Designing a nanobody against Jiangella ribonuclease VapC

The binder covers a patch of Jiangella ribonuclease VapC made of helical surface, adjoining loops and a short strand. Methionines, alanines and other nonpolar residues lie there alongside polar and acidic ones. All structures and outcomes described here are computed predictions, not measurements.

Target sequence: MIIVDASVVAEALRDHTSGYMSVLMTGEAAAPAHVDAEVLSVLRGLVRGGHLKGEDLPAYVEALATAPIDRLDVPVLLSTAVTMFDNLSAYDALYVAAAMHHDARLATRDRGMAQIASRLGVPLVAVT

Starting nanobody: QVQLVESGGGLVQAGGSLRLSCAASGLDISTNVIGWFRQAPGKEREFVAAIFRGGLIAYADSVKGRFTISRDNSKNTQYLQMNSLKPEDTAVYYCAAYRRTRFRRGRWTRYWGQGTQVTVSS

Backbone model:
Amino acid sequence: MIIVDASVVAEALRDHTSGYMSVLMTGEAAAPAHVDAEVLSVLRGLVRGGHLKGEDLPAYVEALATAPIDRLDVPVLLSTAVTMFDNLSAYDALYVAAAMHHDARLATRDRGMAQIASRLGVPLVAVT
Amino acid sequence: QVQLVESGGGLVQAGGSLRLSCAASGLDISTNVIGWFRQAPGKEREFVAAIFRGGLIAYADSVKGRFTISRDNSKNTQYLQMNSLKPEDTAVYYCAAYRRTRFRRGRWTRYWGQGTQVTVSS
Repeated sequence: MIIVDASVVAEALRDHTSGYMSVLMTGEAAAPAHVDAEVLSVLRGLVRGGHLKGEDLPAYVEALATAPIDRLDVPVLLSTAVTMFDNLSAYDALYVAAAMHHDARLATRDRGMAQIASRLGVPLVAVT
Repeated sequence: QVQLVESGGGLVQAGGSLRLSCAASGLDISTNVIGWFRQAPGKEREFVAAIFRGGLIAYADSVKGRFTISRDNSKNTQYLQMNSLKPEDTAVYYCAAYRRTRFRRGRWTRYWGQGTQVTVSS
């Protein structure tokens, strides 16, 4: 299992030739369900910023909805996530907590999340 | 029952072309993601290409510009056109389908075909 955060999912959708799409398609990708809201926020920002045409947005939403990413239950992660609040937001802590709970590797583009995860013994996925 | 059958593999000289097919049954390719993977001897299976339901297409960097993925929904079949083939493209090529499970929220099941051998000679 590889936990993917919104930074990985959004980059896979934004740049199809990136190594991040390969991570999503492994069949081992998973994320806490709040990942969908975070990726939608990124897509909205891309449209408002003129980097994505509004007419193209349905294709990206369908790709997010049908990408083979397992959605994980959040309630079981809450008690672990709160132990990280000195260093991580609630949204970011849930990804690290998911990796810990499921004995998974973490893929993220966020340096802060990667540093905290590594300190806690969570293996990281190198993506080029 | 989901069944995927790859065909179109063979021996080809470097610079040549092949077209692979993935015929699906028990799964509708217009509503599900079907991707291509390959496995060279002694290596892990790697992603090649996929078409998503909304028409977004992704390629691995190693095949972009040389390979083209397409589908024919009326035949429930997906295709991989492989051009400018290199010896490094030698592998067993698999199609994979992804179906959402009804009984487990947010879970996906992956189905594999049996594979088709592609051999590119120098």

Residues are numbered sequentially along each chain, without an antibody numbering scheme. Every edit is to the nanobody, and each variant is compared with the parent sequence, the best design up to that point.

Variant 1 combines L56K, I57T and Y98R. In CDR2, Leu56 rests against the target's His16, Tyr60 and Ala63, and Ile57 hydrogen-bonds through its backbone to His16. Tyr98 in CDR3 touches the target's Met25 and Pro68 and hydrogen-bonds to the Met25 backbone. The modelled interface deteriorates sharply, with no reliable placement of the binder. Putting charges into largely nonpolar sites is a plausible cause, though the edits cannot be separated.

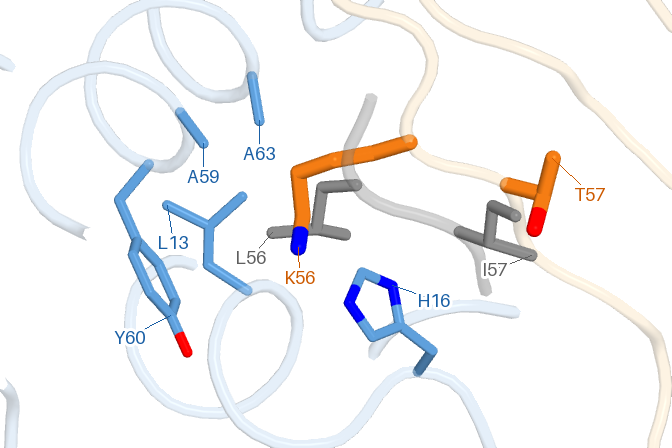
L56K and I57T near the target's His16, Tyr60 and Ala63, with old side chains gray, new ones orange and target residues blue. Dashes in these pictures mark polar contacts in a single prediction; the text counts only contacts that most of the models share.

Variant 2 makes G54L in CDR2, and G106L and W108F in CDR3. Gly54 grazes the target's Ala59 and Glu62, Gly106 pairs backbones with its Arg71, and Trp108 lies along its Thr66 to Ile69. Predicted binding is about unchanged. Leu54 reaches the target's Pro58, Ala59 and Glu62, and Leu106 leans on Arg71. Phe108 covers the same stretch as tryptophan but loses a hydrogen bond to the Ile69 backbone, so gains and losses may cancel.

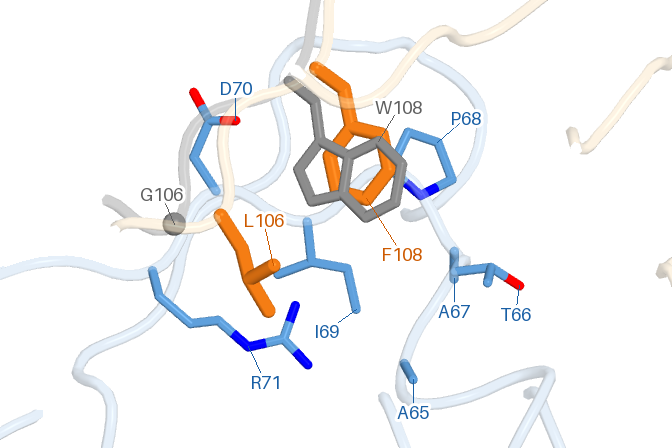
W108F and G106L beside the target's Thr66 to Arg71.

Variant 3 brings G54T, L56V and R107S. Gly54 sits by the target's Glu62, Leu56 spans its His16, Tyr60 and Ala63, and Arg107 in CDR3 forms a salt bridge with its Asp70. These edits are predicted to weaken binding greatly. Thr54 meets Glu62, but Val56 retains only His16 and Ser107 hardly reaches Asp70. Either shortened side chain could be responsible.

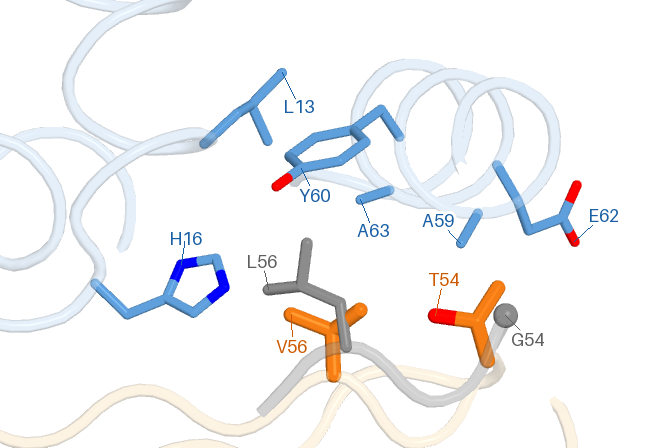
L56V and G54T near the target's His16, Tyr60, Glu62 and Ala63.

Variant 4 carries I57T, A58N and R110T. Ile57 bonds to the target's His16, Ala58 in CDR2 touches its His16 and Met21, and Arg110 in CDR3 contacts its Thr26 and hydrogen-bonds to that backbone. The modelled interface holds level. Asn58 keeps alanine's partners, while Thr57 and Thr110 only brush His16 and the target's Gly27, respectively. The lost hydrogen bonds appear dispensable in this combination.

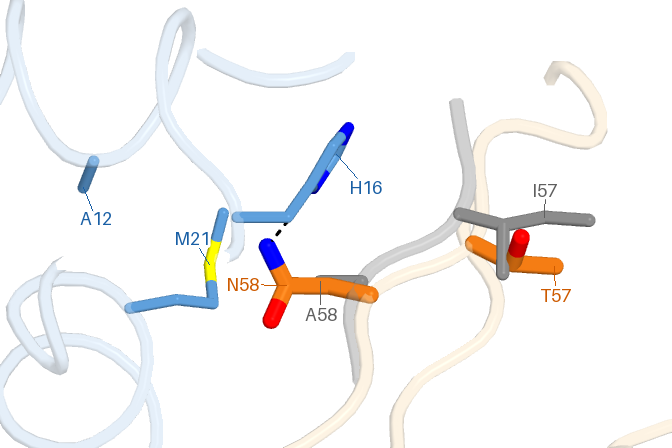
A58N and I57T beside the target's Ala12, His16 and Met21.

Variant 5 is L56G alone, removing the side chain that lies against the target's His16, Tyr60 and Ala63. The modelled interface deteriorates severely. Gly56 makes no lasting contact, and the binder's Arg107 also loses its packing against the target's Asp70. This isolates position 56 as important, probably because its hydrophobic bulk fills space between those target residues.

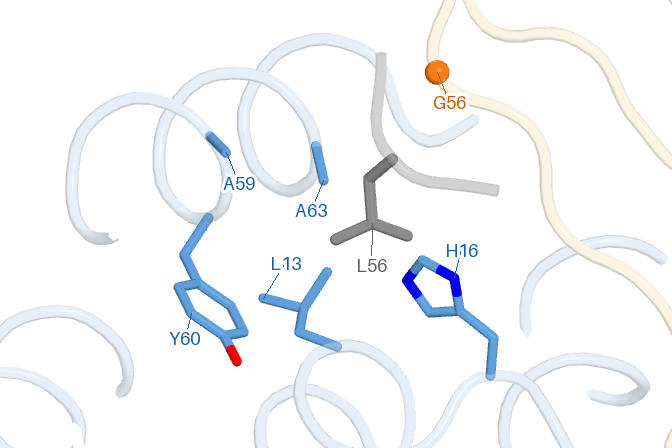
L56G near the target's His16, Tyr60 and Ala63.

Variant 6 is G106H, at the glycine whose backbone pairs with the target's Arg71. Predicted binding stays much the same. His106 preserves the pairing and adds side-chain contact with Arg71. A backbone interaction can survive many side chains, which may explain the tolerance.

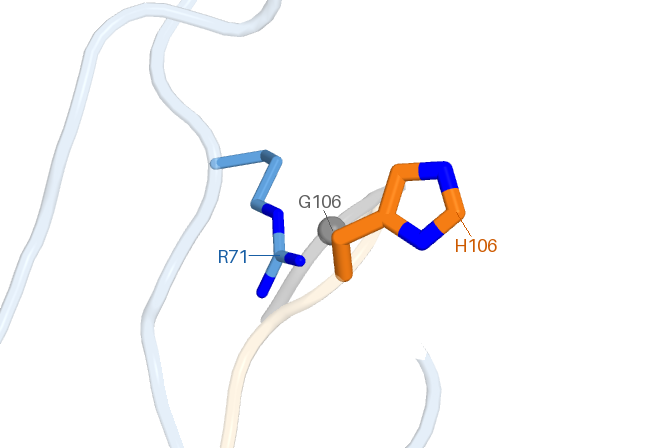
G106H beside the target's Arg71.

Variant 7 joins F52V, A58Y and W108I. Phe52 in CDR2 covers the target's Met21, Met25, Ala63 and Ala67, Ala58 touches its His16 and Met21, and Trp108 follows its Thr66 to Ile69. The modelled interface is about as good as before. Val52 keeps only Ala63, and Ile108 touches Pro68 and Asp70. However, Tyr58 reaches the target's Leu13 and bonds to its backbone, while the binder's Val33 and Ala50 meet Met25, perhaps compensating for the lost rings.

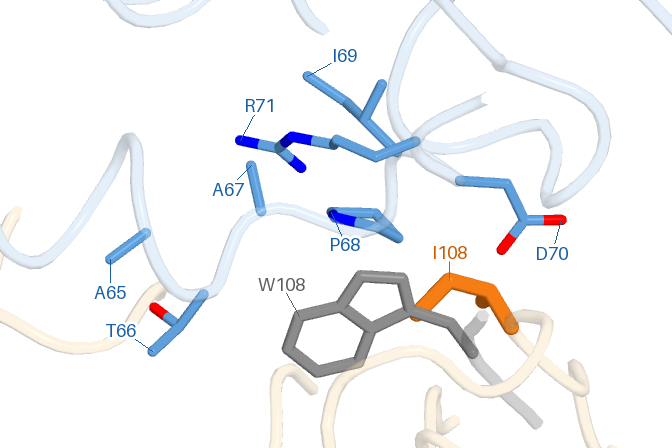
W108I alongside the target's Thr66 to Arg71.

Variant 8 is G54R, where glycine skims the target's Ala59 and Glu62. There is no appreciable change in predicted binding. Arg54 lies against the target's Pro58, Ala59 and Glu62, with a backbone hydrogen bond to Glu62 but no salt bridge. The binder's Arg53 and Leu56 lose contact with the target's Thr66 and Ala63, respectively, possibly offsetting the gain.

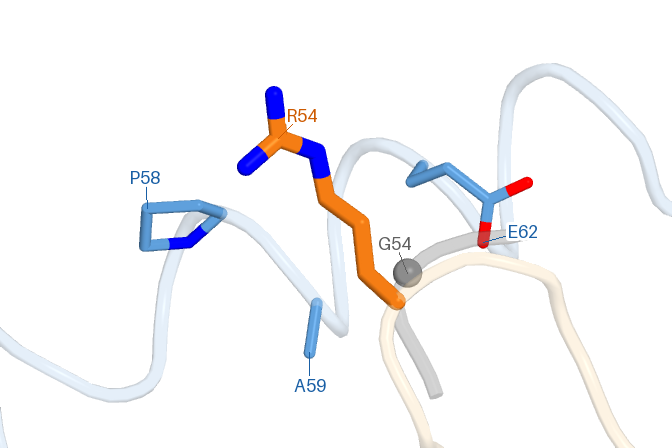
G54R beside the target's Pro58, Ala59 and Glu62.

Variant 9 is R53G, replacing a CDR2 arginine that forms a salt bridge with the target's Glu62 and touches its Thr66. The modelled interface holds steady. Gly53 hydrogen-bonds to Thr66 through its backbone. The salt bridge seems to add little, as is common for charge pairs that compete with water.

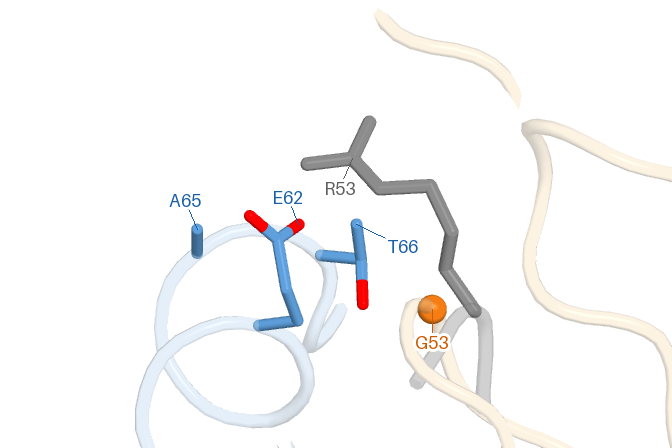
R53G near the target's Glu62, Ala65 and Thr66.

Variant 10 combines R53K, A58M and Y98M. Arg53 pairs with the target's Glu62, Ala58 touches its His16 and Met21, and Tyr98 contacts its Met25 and Pro68. The set is predicted to weaken binding drastically, and no dependable binding arrangement emerges. Other changes at 53 and 58 have been tolerated, so suspicion falls on losing Tyr98, as in variant 1, without proving it.

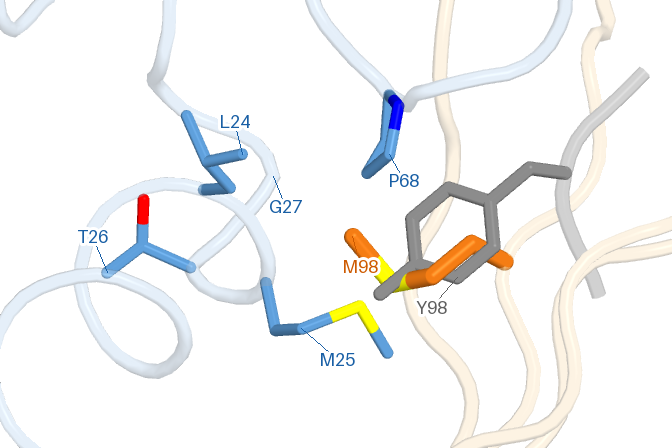
Y98M near the target's Met25, Thr26 and Pro68.

Variant 11 is L56Q, exchanging the leucine against the target's His16, Tyr60 and Ala63 for a polar residue of similar size. The modelled interface deteriorates. Gln56 touches and hydrogen-bonds to His16 but gives up Tyr60 and Ala63. A polar bond apparently cannot replace that nonpolar coverage.

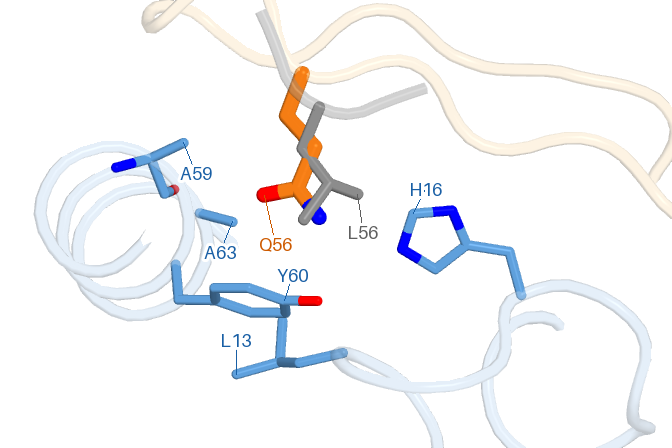
L56Q near the target's His16, Tyr60 and Ala63.

Variant 12 is R53P, again at the arginine that engages the target's Glu62 and Thr66. The modelled interface improves, and this becomes the parent sequence. Pro53 sits against both residues without a salt bridge, and the binder's Arg100 gains a hydrogen bond to the target's Ala65 backbone. Since glycine was neutral, the benefit probably comes from proline's compact ring or its restraint on CDR2, rather than simply from removing the charge.

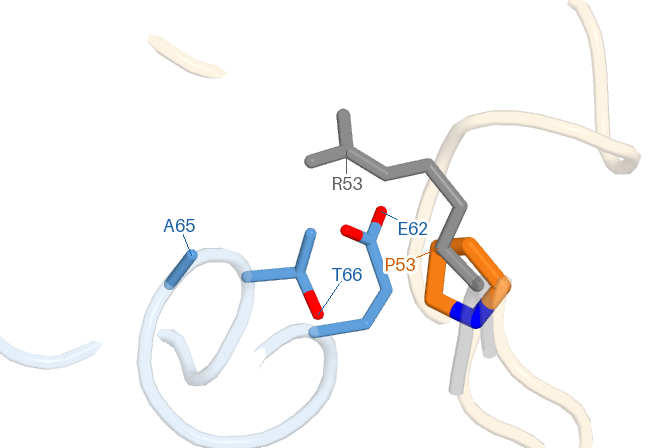
R53P near the target's Glu62, Ala65 and Thr66.

Variant 13 adds L56F to the Pro53 parent, where Leu56 still touches the target's His16, Tyr60 and Ala63. Predicted binding is essentially unchanged. Phe56 keeps Tyr60 and Ala63 and trades His16 for the target's Leu13, while the binder's Arg100 loses its bond to Ala65. The site seems to accept either large hydrophobic residue.

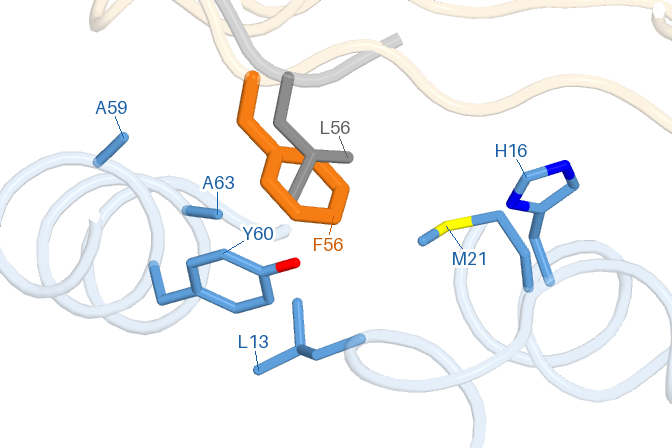
L56F among the target's Leu13, His16, Tyr60 and Ala63.

Variant 14 groups L56F, G106N and R107L. In this parent, Leu56 has its usual partners, Gly106 only grazes the target's Ile69 to Arg71, and Arg107 forms a salt bridge with its Asp70. The modelled interface neither gains nor loses. Phe56 adds the target's Leu13 to leucine's contacts, Asn106 hydrogen-bonds to the Arg71 backbone, and Leu107 touches Asp70 without a charge pair. The new contacts may balance the missing salt bridge.

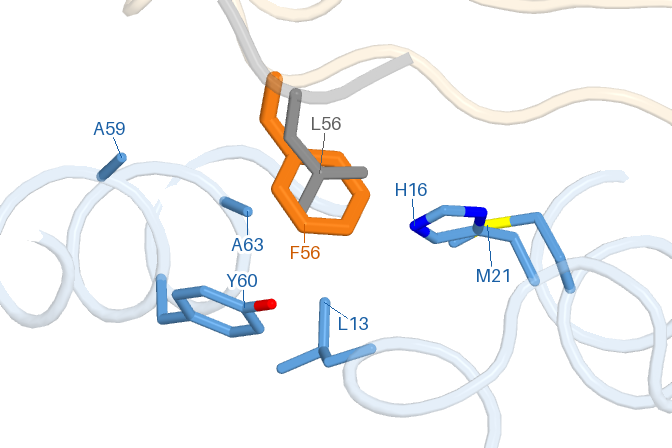
L56F beside the target's Leu13, His16, Tyr60 and Ala63.

Variant 15 makes I57T, G106N and R107L. Ile57 now only brushes the target's His16, Gly106 lies loosely by its Arg71, and Arg107 pairs with its Asp70. Predicted binding remains level. Thr57 is just as marginal, and Asn106 and Leu107 repeat their contacts from variant 14. The Asp70 salt bridge looks unnecessary, at least with Asn106 present.

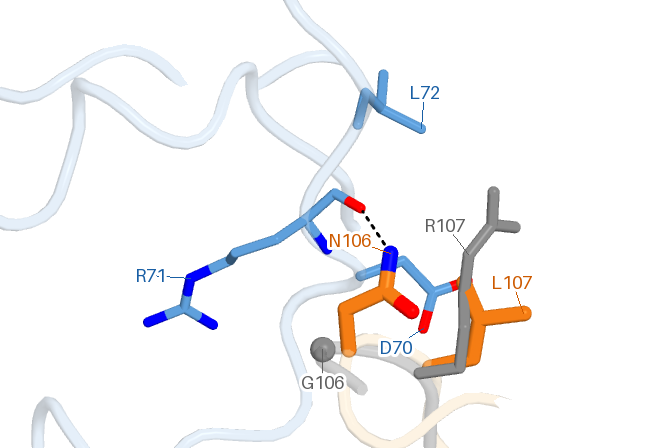
G106N and R107L beside the target's Asp70, Arg71 and Leu72.

Variant 16 carries A58V, Y98F and R107Y. Ala58 touches the target's His16 and Met21, Tyr98 bonds to its Met25 backbone, and Arg107 pairs with its Asp70. Together the edits are predicted to weaken binding. Val58 loses His16, and Tyr107 touches Asp70 without a salt bridge. Phe98 still contacts Met25 and Pro68 but lacks the hydroxyl for the hydrogen bond, a plausible cost that is not isolated here.

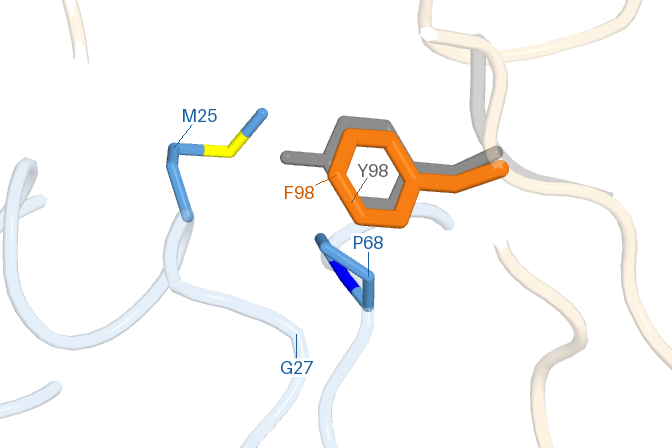
Y98F near the target's Met25, Gly27 and Pro68.

Variant 17 combines V33T, F52V and Y59R. Val33 in CDR1 touches the target's Met25 and Thr66, Phe52 covers its Met21, Ala63 and Ala67, and Tyr59 in CDR2 pairs backbones with its His16. The modelled interface deteriorates heavily. Thr33 keeps only Met25, Val52 keeps only Ala63, and Arg59 loses the pairing. Unlike in variant 7, no Tyr58 is present to compensate for the smaller residue at 52, though the other edits may also contribute.

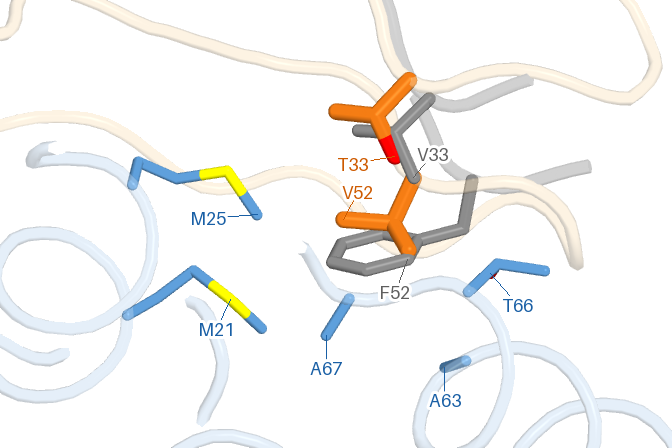
F52V and V33T near the target's Met21, Met25, Ala63, Thr66 and Ala67.

Variant 18 makes L56F, G106N and R110V. Leu56 touches the target's His16, Tyr60 and Ala63, Gly106 skims its Ile69 to Arg71, and Arg110 hydrogen-bonds to its Met25 and Thr26 backbones. This combination is predicted to strengthen binding and is carried forward. Phe56 meets the target's Leu13, Tyr60 and Ala63, Asn106 bonds to and rests against Arg71, and Val110 settles on Gly27. Variant 14 shared the first two edits without a gain, so Val110, the retention of Arg107, or the whole combination may explain the difference.

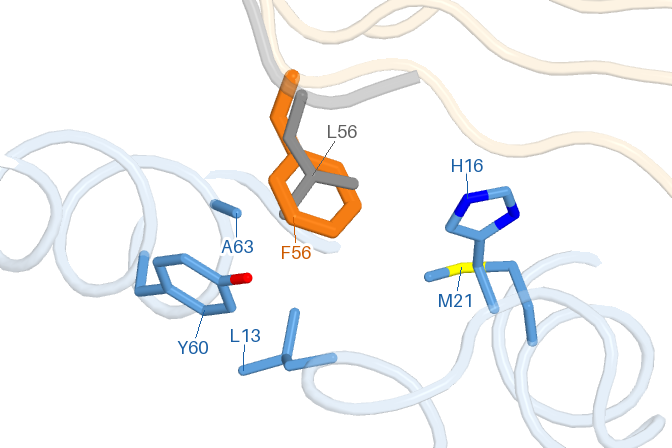
L56F near the target's Leu13, His16, Tyr60 and Ala63.

Variant 18 is the best design overall, carrying R53P, L56F, G106N and R110V. Its modelled interface is confidently placed and far better than the starting one.

Final nanobody: QVQLVESGGGLVQAGGSLRLSCAASGLDISTNVIGWFRQAPGKEREFVAAIFPGGFIAYADSVKGRFTISRDNSKNTQYLQMNSLKPEDTAVYYCAAYRRTRFRRNRWTVYWGQGTQVTVSS

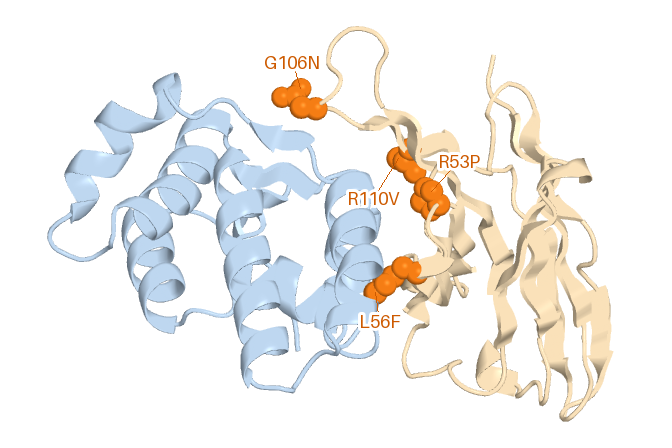
The final complex, with the target pale blue, the binder pale orange and side chains that differ from the start as orange spheres.

For this target, the predictions favor nonpolar coverage supported by backbone hydrogen bonds. The clearest requirement is leucine or phenylalanine at binder position 56, against the target's Tyr60 and Ala63; small or polar replacements are best avoided. Proline is favored at 53, beside the target's Thr66. The binder's Val33, Phe52 and framework residues Phe37 and Phe47 cover the region around the target's Met21 and Met25, although the framework pair was never varied. Tyr98 is worth keeping for its ring and hydroxyl, since every variant replacing it fared worse, always alongside other edits.

Along the target's Thr66 to Arg71, the favored design has Trp108 for nonpolar contact and Asn106 for backbone bonding, though both positions tolerate alternatives. It also retains Arg107 by the target's Asp70 and places a compact Val110 on Gly27. Extra bulk at binder position 54 brings no predicted gain, and the salt bridges to the target's Glu62 and Asp70 appear replaceable. The main thing to avoid is giving up hydrophobic contact with nothing nearby to fill the gap.